The binder, a nanobody, covered a helical surface of the flagellar protein FliJ from Thermoactinomycetaceae, where exposed hydrophobic side chains lay among charged ones. Every structure and binding effect described here was computed, not measured.

Target sequence: MSVRRYHLLIDEIKRDIEECEKQMFYHLDEMQRAKHQGNKEVERHHRLEQLKWERKLREATRAFIHTEQALAKAVEEEHLHRFQEDQARREGKSRNTWQ

Starting nanobody: QVQLQESGGGLVQPGGSLRLSCAASGFTFSESNMYWVRQAPEKGLEWVSTIRKSNGKTYYKDSVKGRFTVSRDNAKNTLYLQMNSLKPEDAAQYYCAKNLFGFGGGFSPAEVDPYRGQGTQVTVSS

Structure prediction before any mutation:
């Protein structure tokens, strides 16, 4: 997979993470509001939703870290390839400057 | 490159106070939610506190609520945790994190944000 395609995948995963965080914080805030009001049924509902979104956030964060590591490896391989090509060109140019 | 460096830990008596700091670099600190997590020996990572990027709203694990205060200074790229009324059960290695793996779940250090620092040790002895 190319460096550009890794960047596109990372952008998609970042959007997923932001949605999971938004939902998790929404339910955390609603849970705290219900707790303050003494509404135990509403508090329990939002606690369960918060835990669901926390699990989704964990999964998306794993995907993000995995993809970032793959991108870093792909970038390193691309830089090595360019370095090897540049060195070969310099050696070829040195031999041909006499003509 | 993202770097997080925790400091301010130490040995304190029960009921004492400590203030932890986390110096951040290599990313836009003001645009990141920031987290405090801790790990006691032979235990998983435990979420302690969160401070949000946009409105600075703070969240705490129930067992530390009212005793701990998270804050941030975006001009200094620094996250803080003021810990008051410390208890033996608060003793742990404390880390700041840019990514949260979970609020109440245990997660292994191998599965957490690879950018976290070495942590800072808090020891509470009677």
């Amino acid at each position: 997979m190319s460096v550009r395609r890794y960047h596109l995948l990372i952008d998609e995963i970042k959007r997923d993470i932001e949605e999971c965080e938004k939902q998790m914080f929404y339910h955390l805030d609603e849970m705290q509001r219900a707790k303050h009001q003494g509404n135990k049924e509403v508090e329990r509902h939002h606690r369960l939703e918060q835990l669901k979104w926390e699990r989704k956030l964990r999964e998306a964060t794993r995907a993000f870290i995995h993809t970032e590591q793959a991108l870093a490896k792909a970038v390193e391989e691309e830089h090595l390839h360019r370095f090897q090509e540049d060195q070969a060109r310099r050696e070829g140019k040195s031999r041909n400057t006499w003509q | 490159q993202v770097q997080l460096q925790e400091s301010g830990g130490g040995l304190v008596q029960p009921g004492g106070s400590l203030r932890l700091s986390c110096a951040a670099s290599g990313f836009t600190f003001s645009e990141s939610n920031m987290y405090w997590v801790r790990q006691a020996p032979e235990k998983g990572l435990e979420w302690v506190s969160t401070i949000r990027k946009s409105n600075g709203k703070t969240y705490y694990k129930d067992s530390v609520k009212g005793r701990f205060t998270v804050s941030r200074d975006n001009a200094k790229n620094t996250l803080y945790l003021q810990m008051n009324s410390l208890k033996p059960e608060d003793a742990a290695q404390y880390y700041c994190a840019k990514n949260l793996f979970g609020f109440g779940g245990g997660f292994s250090p191998a599965e957490v944000d690879p950018y976290r620092g070495q942590g800072t040790q808090v020891t509470v002895s009677s």

Residues are numbered sequentially along each chain, not by an antibody scheme. All substitutions were in the binder, and the starting nanobody was the first lead.

## Trial 1

F101E, E111D and P114L altered CDR3. Of the old residues, only E111 had a steady contact, a salt bridge to target R62. With these adopted, the target was predicted to be held more weakly. No reliable pose emerged to explain why, and the lead stood.

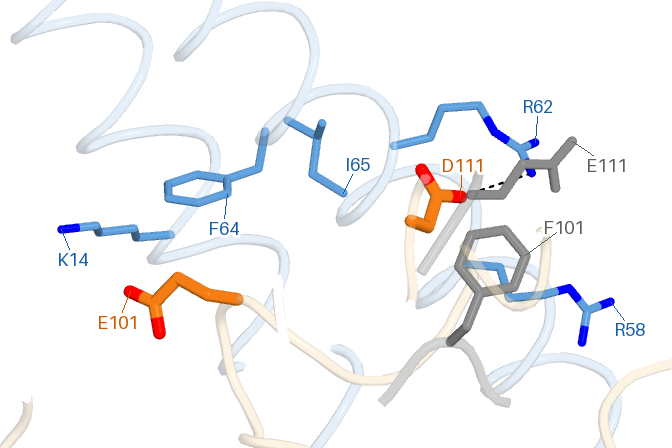
E111D and F101E near target R58, R62 and F64, with old side chains gray, new ones orange and target residues blue. Dashes in these pictures mark polar contacts in a single prediction; the text goes by what most predictions agree on, which may be fewer bonds.

## Trial 2

G102H and G105K added side chains in CDR3, where G102 had no steady partner and G105 grazed target R58. Recognition was expected to continue about unaltered, and neither was kept. H102 packed against and hydrogen-bonded to target E54, while K105 found no partner. Lost glycine flexibility may have offset the new bond.

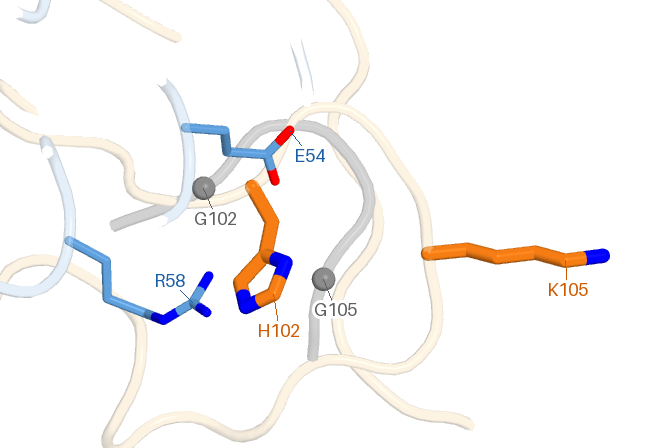
G102H and G105K with target E54 and R58.

## Trial 3

L100F, F103H and Y115Q changed CDR3. L100 had rested on target M24, the F103 backbone had bonded to target E54, and Y115 to target E68. Predicted binding was up, and this became the current lead.

In a shifted pose, H103 kept the backbone bond, added a side-chain hydrogen bond to E54 and touched target L28. Binder F101 and G102 also engaged E54, whereas F100 and Q115 lacked steady contacts. Histidine's polar ring plausibly suited the acid, but its effect was not isolated.

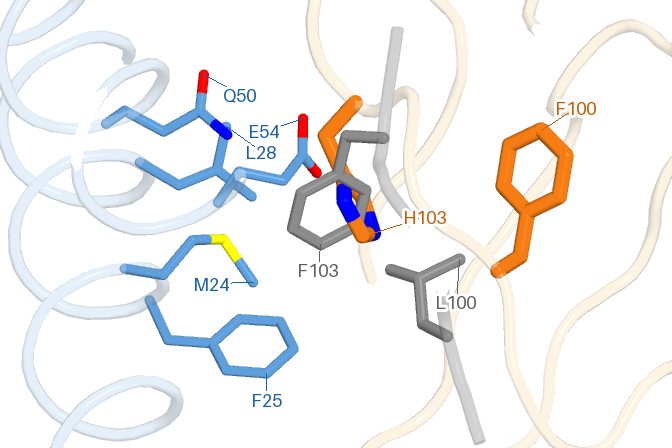
F103H and L100F with target M24, L28 and E54.

## Trial 4

T50I replaced a CDR2 residue lying against target F25, and Q115Y restored tyrosine where glutamine had been idle. The target was predicted to be held more tightly, and both entered the current lead.

I50 stayed on F25, while Y115 met target F64 and hydrogen-bonded to E68. As the pose moved, binder Y35 bonded to target E21, and F100 took over from F101 against target E54 and L57. Isoleucine probably matched the nonpolar F25 better, and tyrosine offered both a ring and a hydroxyl; either could explain the gain.

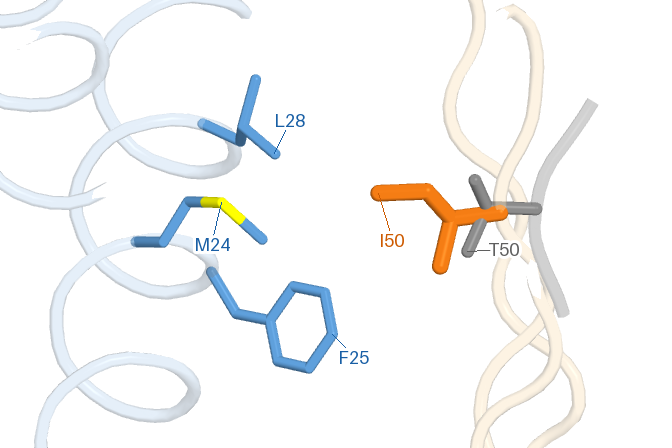
T50I with target M24, F25 and L28.

## Trial 5

I50V and Y59R changed two CDR2 residues touching target F25. Y59 also lay against target L28 and D29, hydrogen-bonding to the latter. Modelled recognition deteriorated sharply, and the lead stood. Both new residues still reached F25, and R59 formed a salt bridge with D29 but lost L28. The charge pair apparently could not replace the lost nonpolar packing.

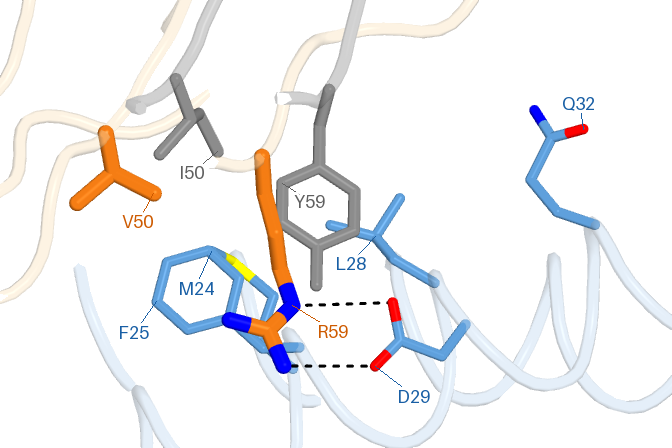
Y59R and I50V with target F25, L28 and D29.

## Trial 6

I50T, F107L and P114D came together. I50 had contacted target F25, F107 in CDR3 had contacted target I65, and P114 had no steady partner. Predicted binding was down, and the set was dropped. T50 retained F25, but L107 and D114 made no lasting contact. The pose shifted, separating binder Y35 from target E21 and F100 from target E54 and L57, which probably contributed.

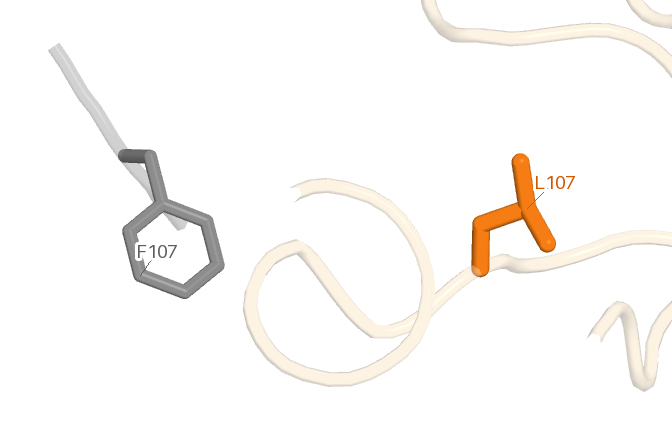
F107L, with the old binder overlaid on the new pose and no target residue close enough to draw.

## Trial 7

I50T and F107L were repeated with P114 intact, again replacing partners of target F25 and I65. The target was predicted to be held more weakly, leaving the lead unchanged. T50 stayed on F25, L107 moved to target R58, and the same Y35 and F100 contacts vanished despite gains elsewhere. The decline thus did not require P114D, suggesting that one or both sites needed hydrophobic bulk.

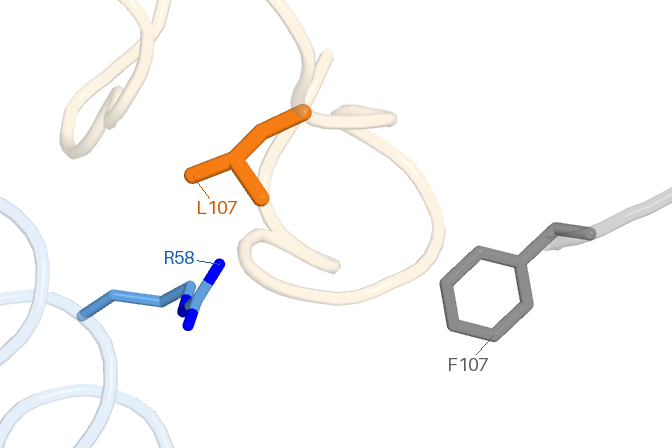
F107L with target R58, the old binder overlaid on the new pose.

## Trial 8

R52K and Y59F altered two CDR2 residues that touched target F25 and engaged D29, by a salt bridge and a hydrogen bond respectively. Recognition was expected to deteriorate, and neither was kept. K52 and F59 preserved the packing, but both polar links to D29 disappeared, the likely cost. Phenylalanine lacks the hydroxyl, and lysine has less reach than arginine.

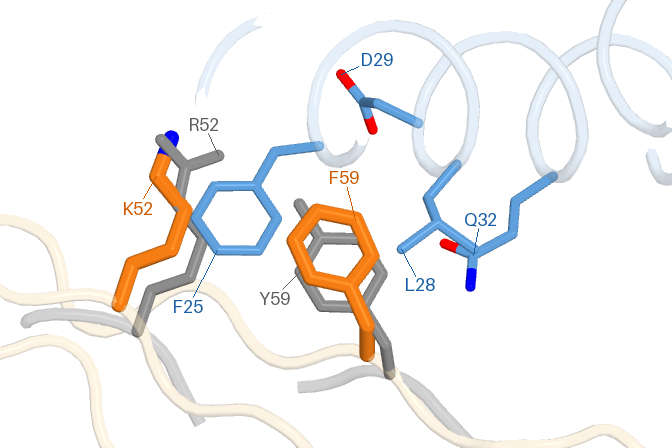
Y59F and R52K with target F25, L28 and D29.

## Trial 9

Y35V replaced a CDR1 residue hydrogen-bonded to target E21, and G102Y a glycine that brushed target R58. Computed binding was down, so the lead stood. V35 lost contact, while Y102 reached target L28 and Q50 in a shifted pose. Binder Y59 no longer packed against L28 or D29, suggesting that the new ring displaced an existing anchor.

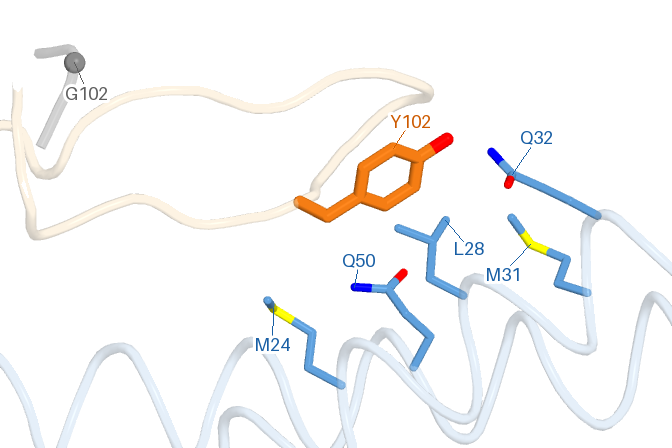
G102Y with target L28 and Q50, the old binder overlaid on the new pose.

## Trial 10

Y59K and F100V removed two rings, the first covering target F25, L28 and D29, the second target E54, L57 and R58. The target was predicted to be held far more weakly, and the pair was discarded. No dependable pose was found; stripping broad side chains from both patches may have left too little anchorage.

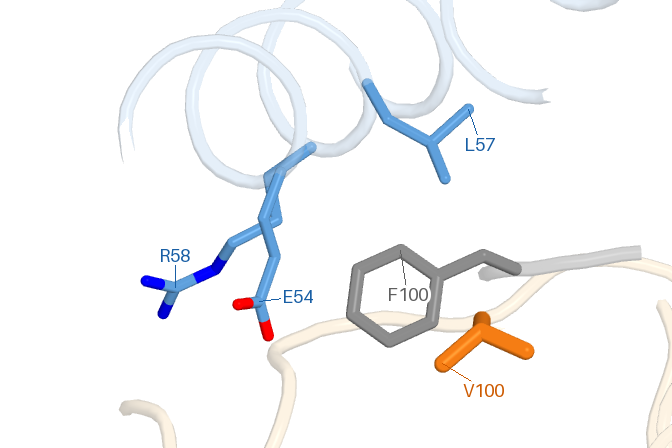
F100V with target E54, L57 and R58.

## Trial 11

K57Y replaced a CDR2 lysine salt-bridged to target D29, and F107W enlarged the ring on target I65. Modelled recognition deteriorated, and the lead was retained. Y57 hydrogen-bonded to target Q32 instead, and W107 settled against target R62. These contacts seemingly did not repay the lost charge pair and hydrophobic fit.

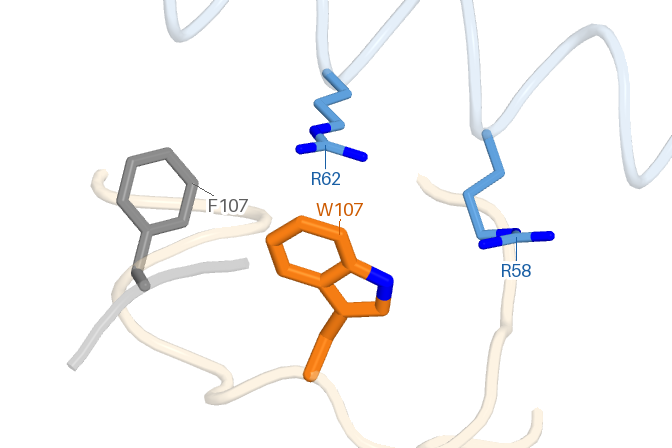
F107W with target R58 and R62, the old binder overlaid on the new pose.

## Trial 12

I50P and Y59E replaced two partners of target F25, the tyrosine also bonding to target D29. Predicted binding was far down, and both were dropped. Without a reliable pose, the reasons remained conjectural: proline can disrupt a β-strand, and glutamate could repel D29.

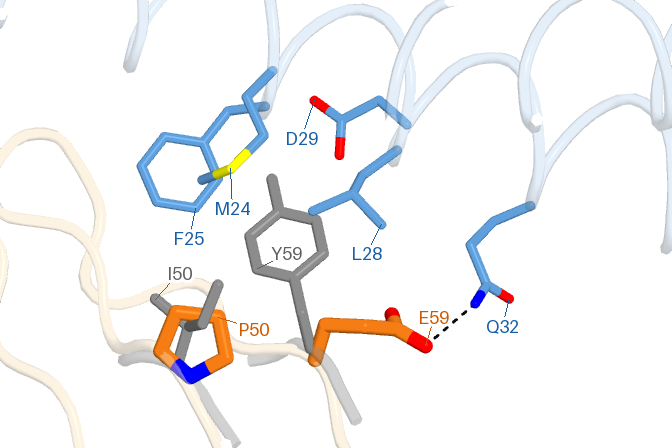
Y59E and I50P with target F25, L28 and D29.

## Trial 13

N33R changed a CDR1 residue that hydrogen-bonded to target E21 and touched F25, while Y59Q removed the ring over target F25, L28 and D29. The target was expected to be held much more weakly, and the lead stood. No trustworthy pose resulted. Arginine may have crowded its site, and glutamine offers little of tyrosine's flat surface.

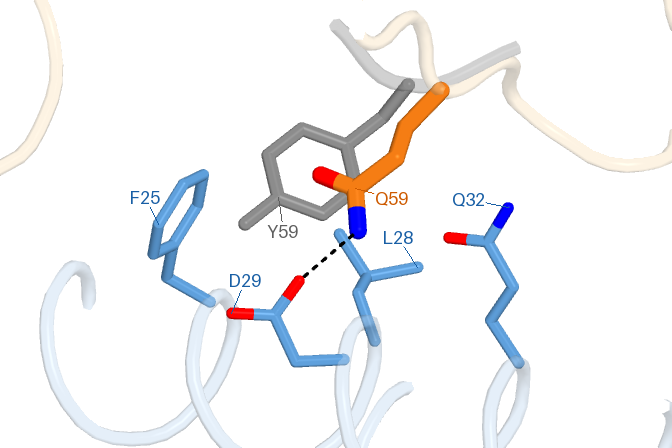
Y59Q with target F25, L28 and D29.

## Trial 14

S32Y in CDR1 and P114D in CDR3 replaced residues without steady target contacts. Recognition was predicted to improve, and this became the current lead. Neither new residue engaged the target, and binder F100 lost its packing against target R58. The contacts did not explain the gain, and neither substitution could be credited alone.

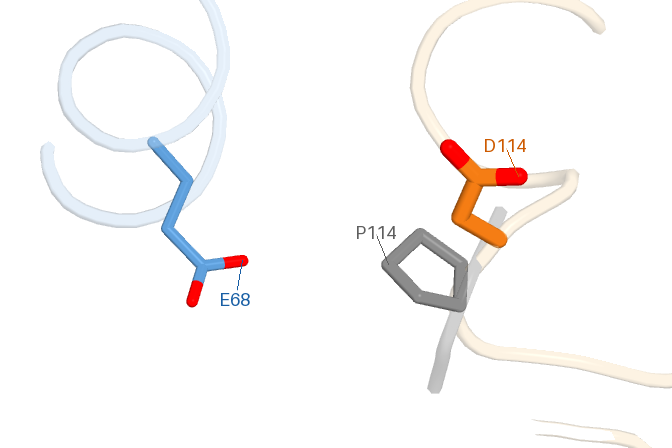
P114D with target E68.

## Trial 15

F100L, A110V and E111L changed CDR3. F100 had covered target M24, E54 and L57, A110 had skimmed target Q69, and E111 had hydrogen-bonded to target H66. Computed binding fell steeply, and none was kept. The binder repositioned, with L100 on target F64, L111 on target T61 and R62, and V110 free. Losing the ring, the polar bond or both probably unseated the loop.

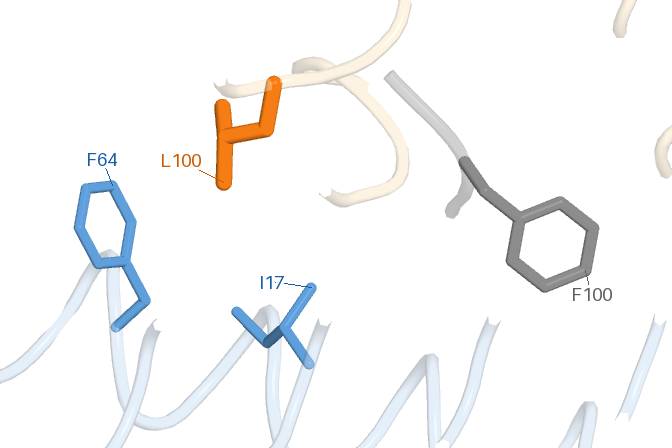
F100L with target I17 and F64, the old binder overlaid on the new pose.

## Trial 16

N33F, N99F and F100N redistributed aromatic rings. N33 had engaged target E21 and F25, N99 had grazed target T61 and F64, and F100 had lain on target M24, E54 and L57. The target was predicted to be held far more weakly, so the lead stayed. No credible pose emerged; the added rings may have clashed while the F100 site lost its hydrophobic cover.

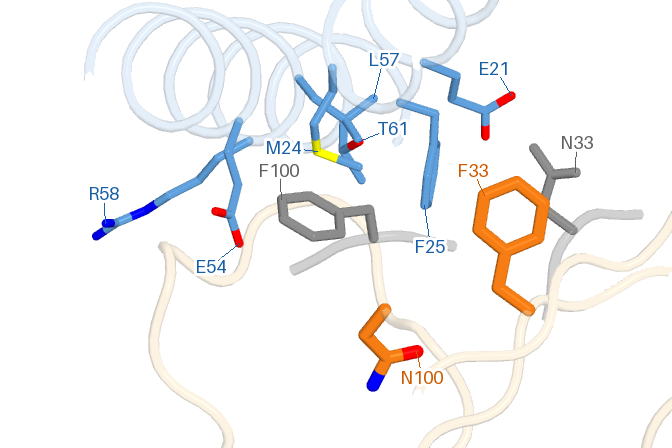
F100N and N33F with target E21, F25, E54 and L57.

## Trial 17

R52I replaced an arginine whose only steady contact was now target F25, and E111S a glutamate bonded to target H66. Recognition was expected to remain about the same, and the lead was kept. I52 still met F25, and the S111 backbone bonded to target Q69. Packing gained by binder W47 and F100 may have balanced losses at N33, F101 and F107.

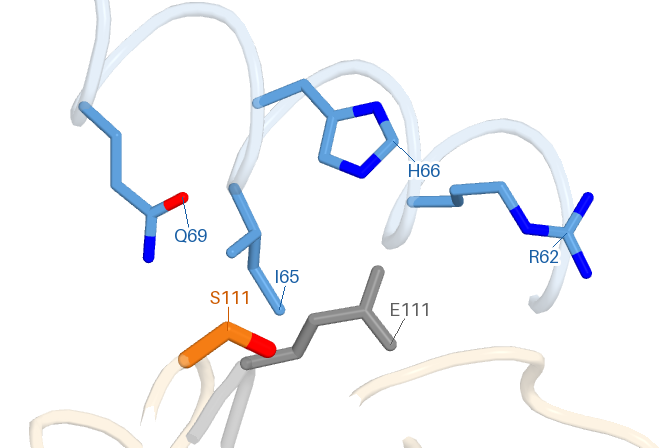
E111S with target H66 and Q69.

## The final design

The best design came from trial 14 and carried S32Y, T50I, L100F, F103H and P114D. Its predicted binding was far better than that of the starting nanobody, and its interface was modelled with confidence.

Final nanobody: QVQLQESGGGLVQPGGSLRLSCAASGFTFSEYNMYWVRQAPEKGLEWVSIIRKSNGKTYYKDSVKGRFTVSRDNAKNTLYLQMNSLKPEDAAQYYCAKNFFGHGGGFSPAEVDDYRGQGTQVTVSS

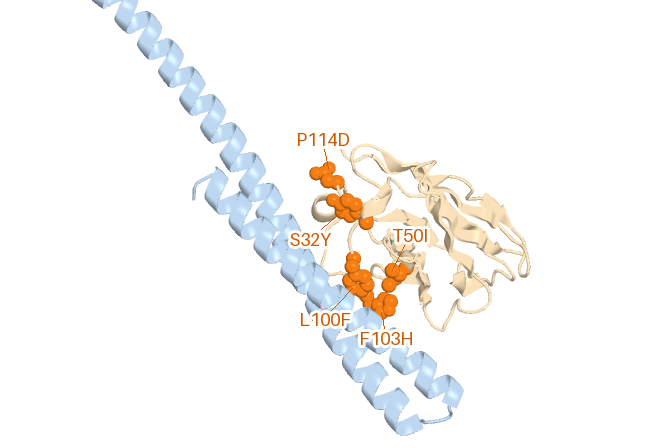
The final complex, with the target pale blue, the binder pale orange and side chains that differ from the start as orange spheres.

The predictions favored hydrophobic cover for target F25 and L28, edged with polar partners for the nearby acids. On the binder, that meant isoleucine at 50 and tyrosine at 59, with K57 paired to target D29, and N33 and Y35 bonded to target E21. In CDR3 they favored aromatic side chains: F100 against target M24, E54 and L57, F101 and F107 around target I65, and Y115 spanning target F64 and E68.

Binder positions 52 and 111 tolerated isoleucine and serine together. By contrast, every trial that replaced Y59, F100, F107 or I50 lowered predicted binding, although each included other substitutions. The changes to avoid were therefore shrinking these anchors, enlarging F107, exchanging Y59 for a flexible polar or charged residue, and removing several polar links to target D29 at once.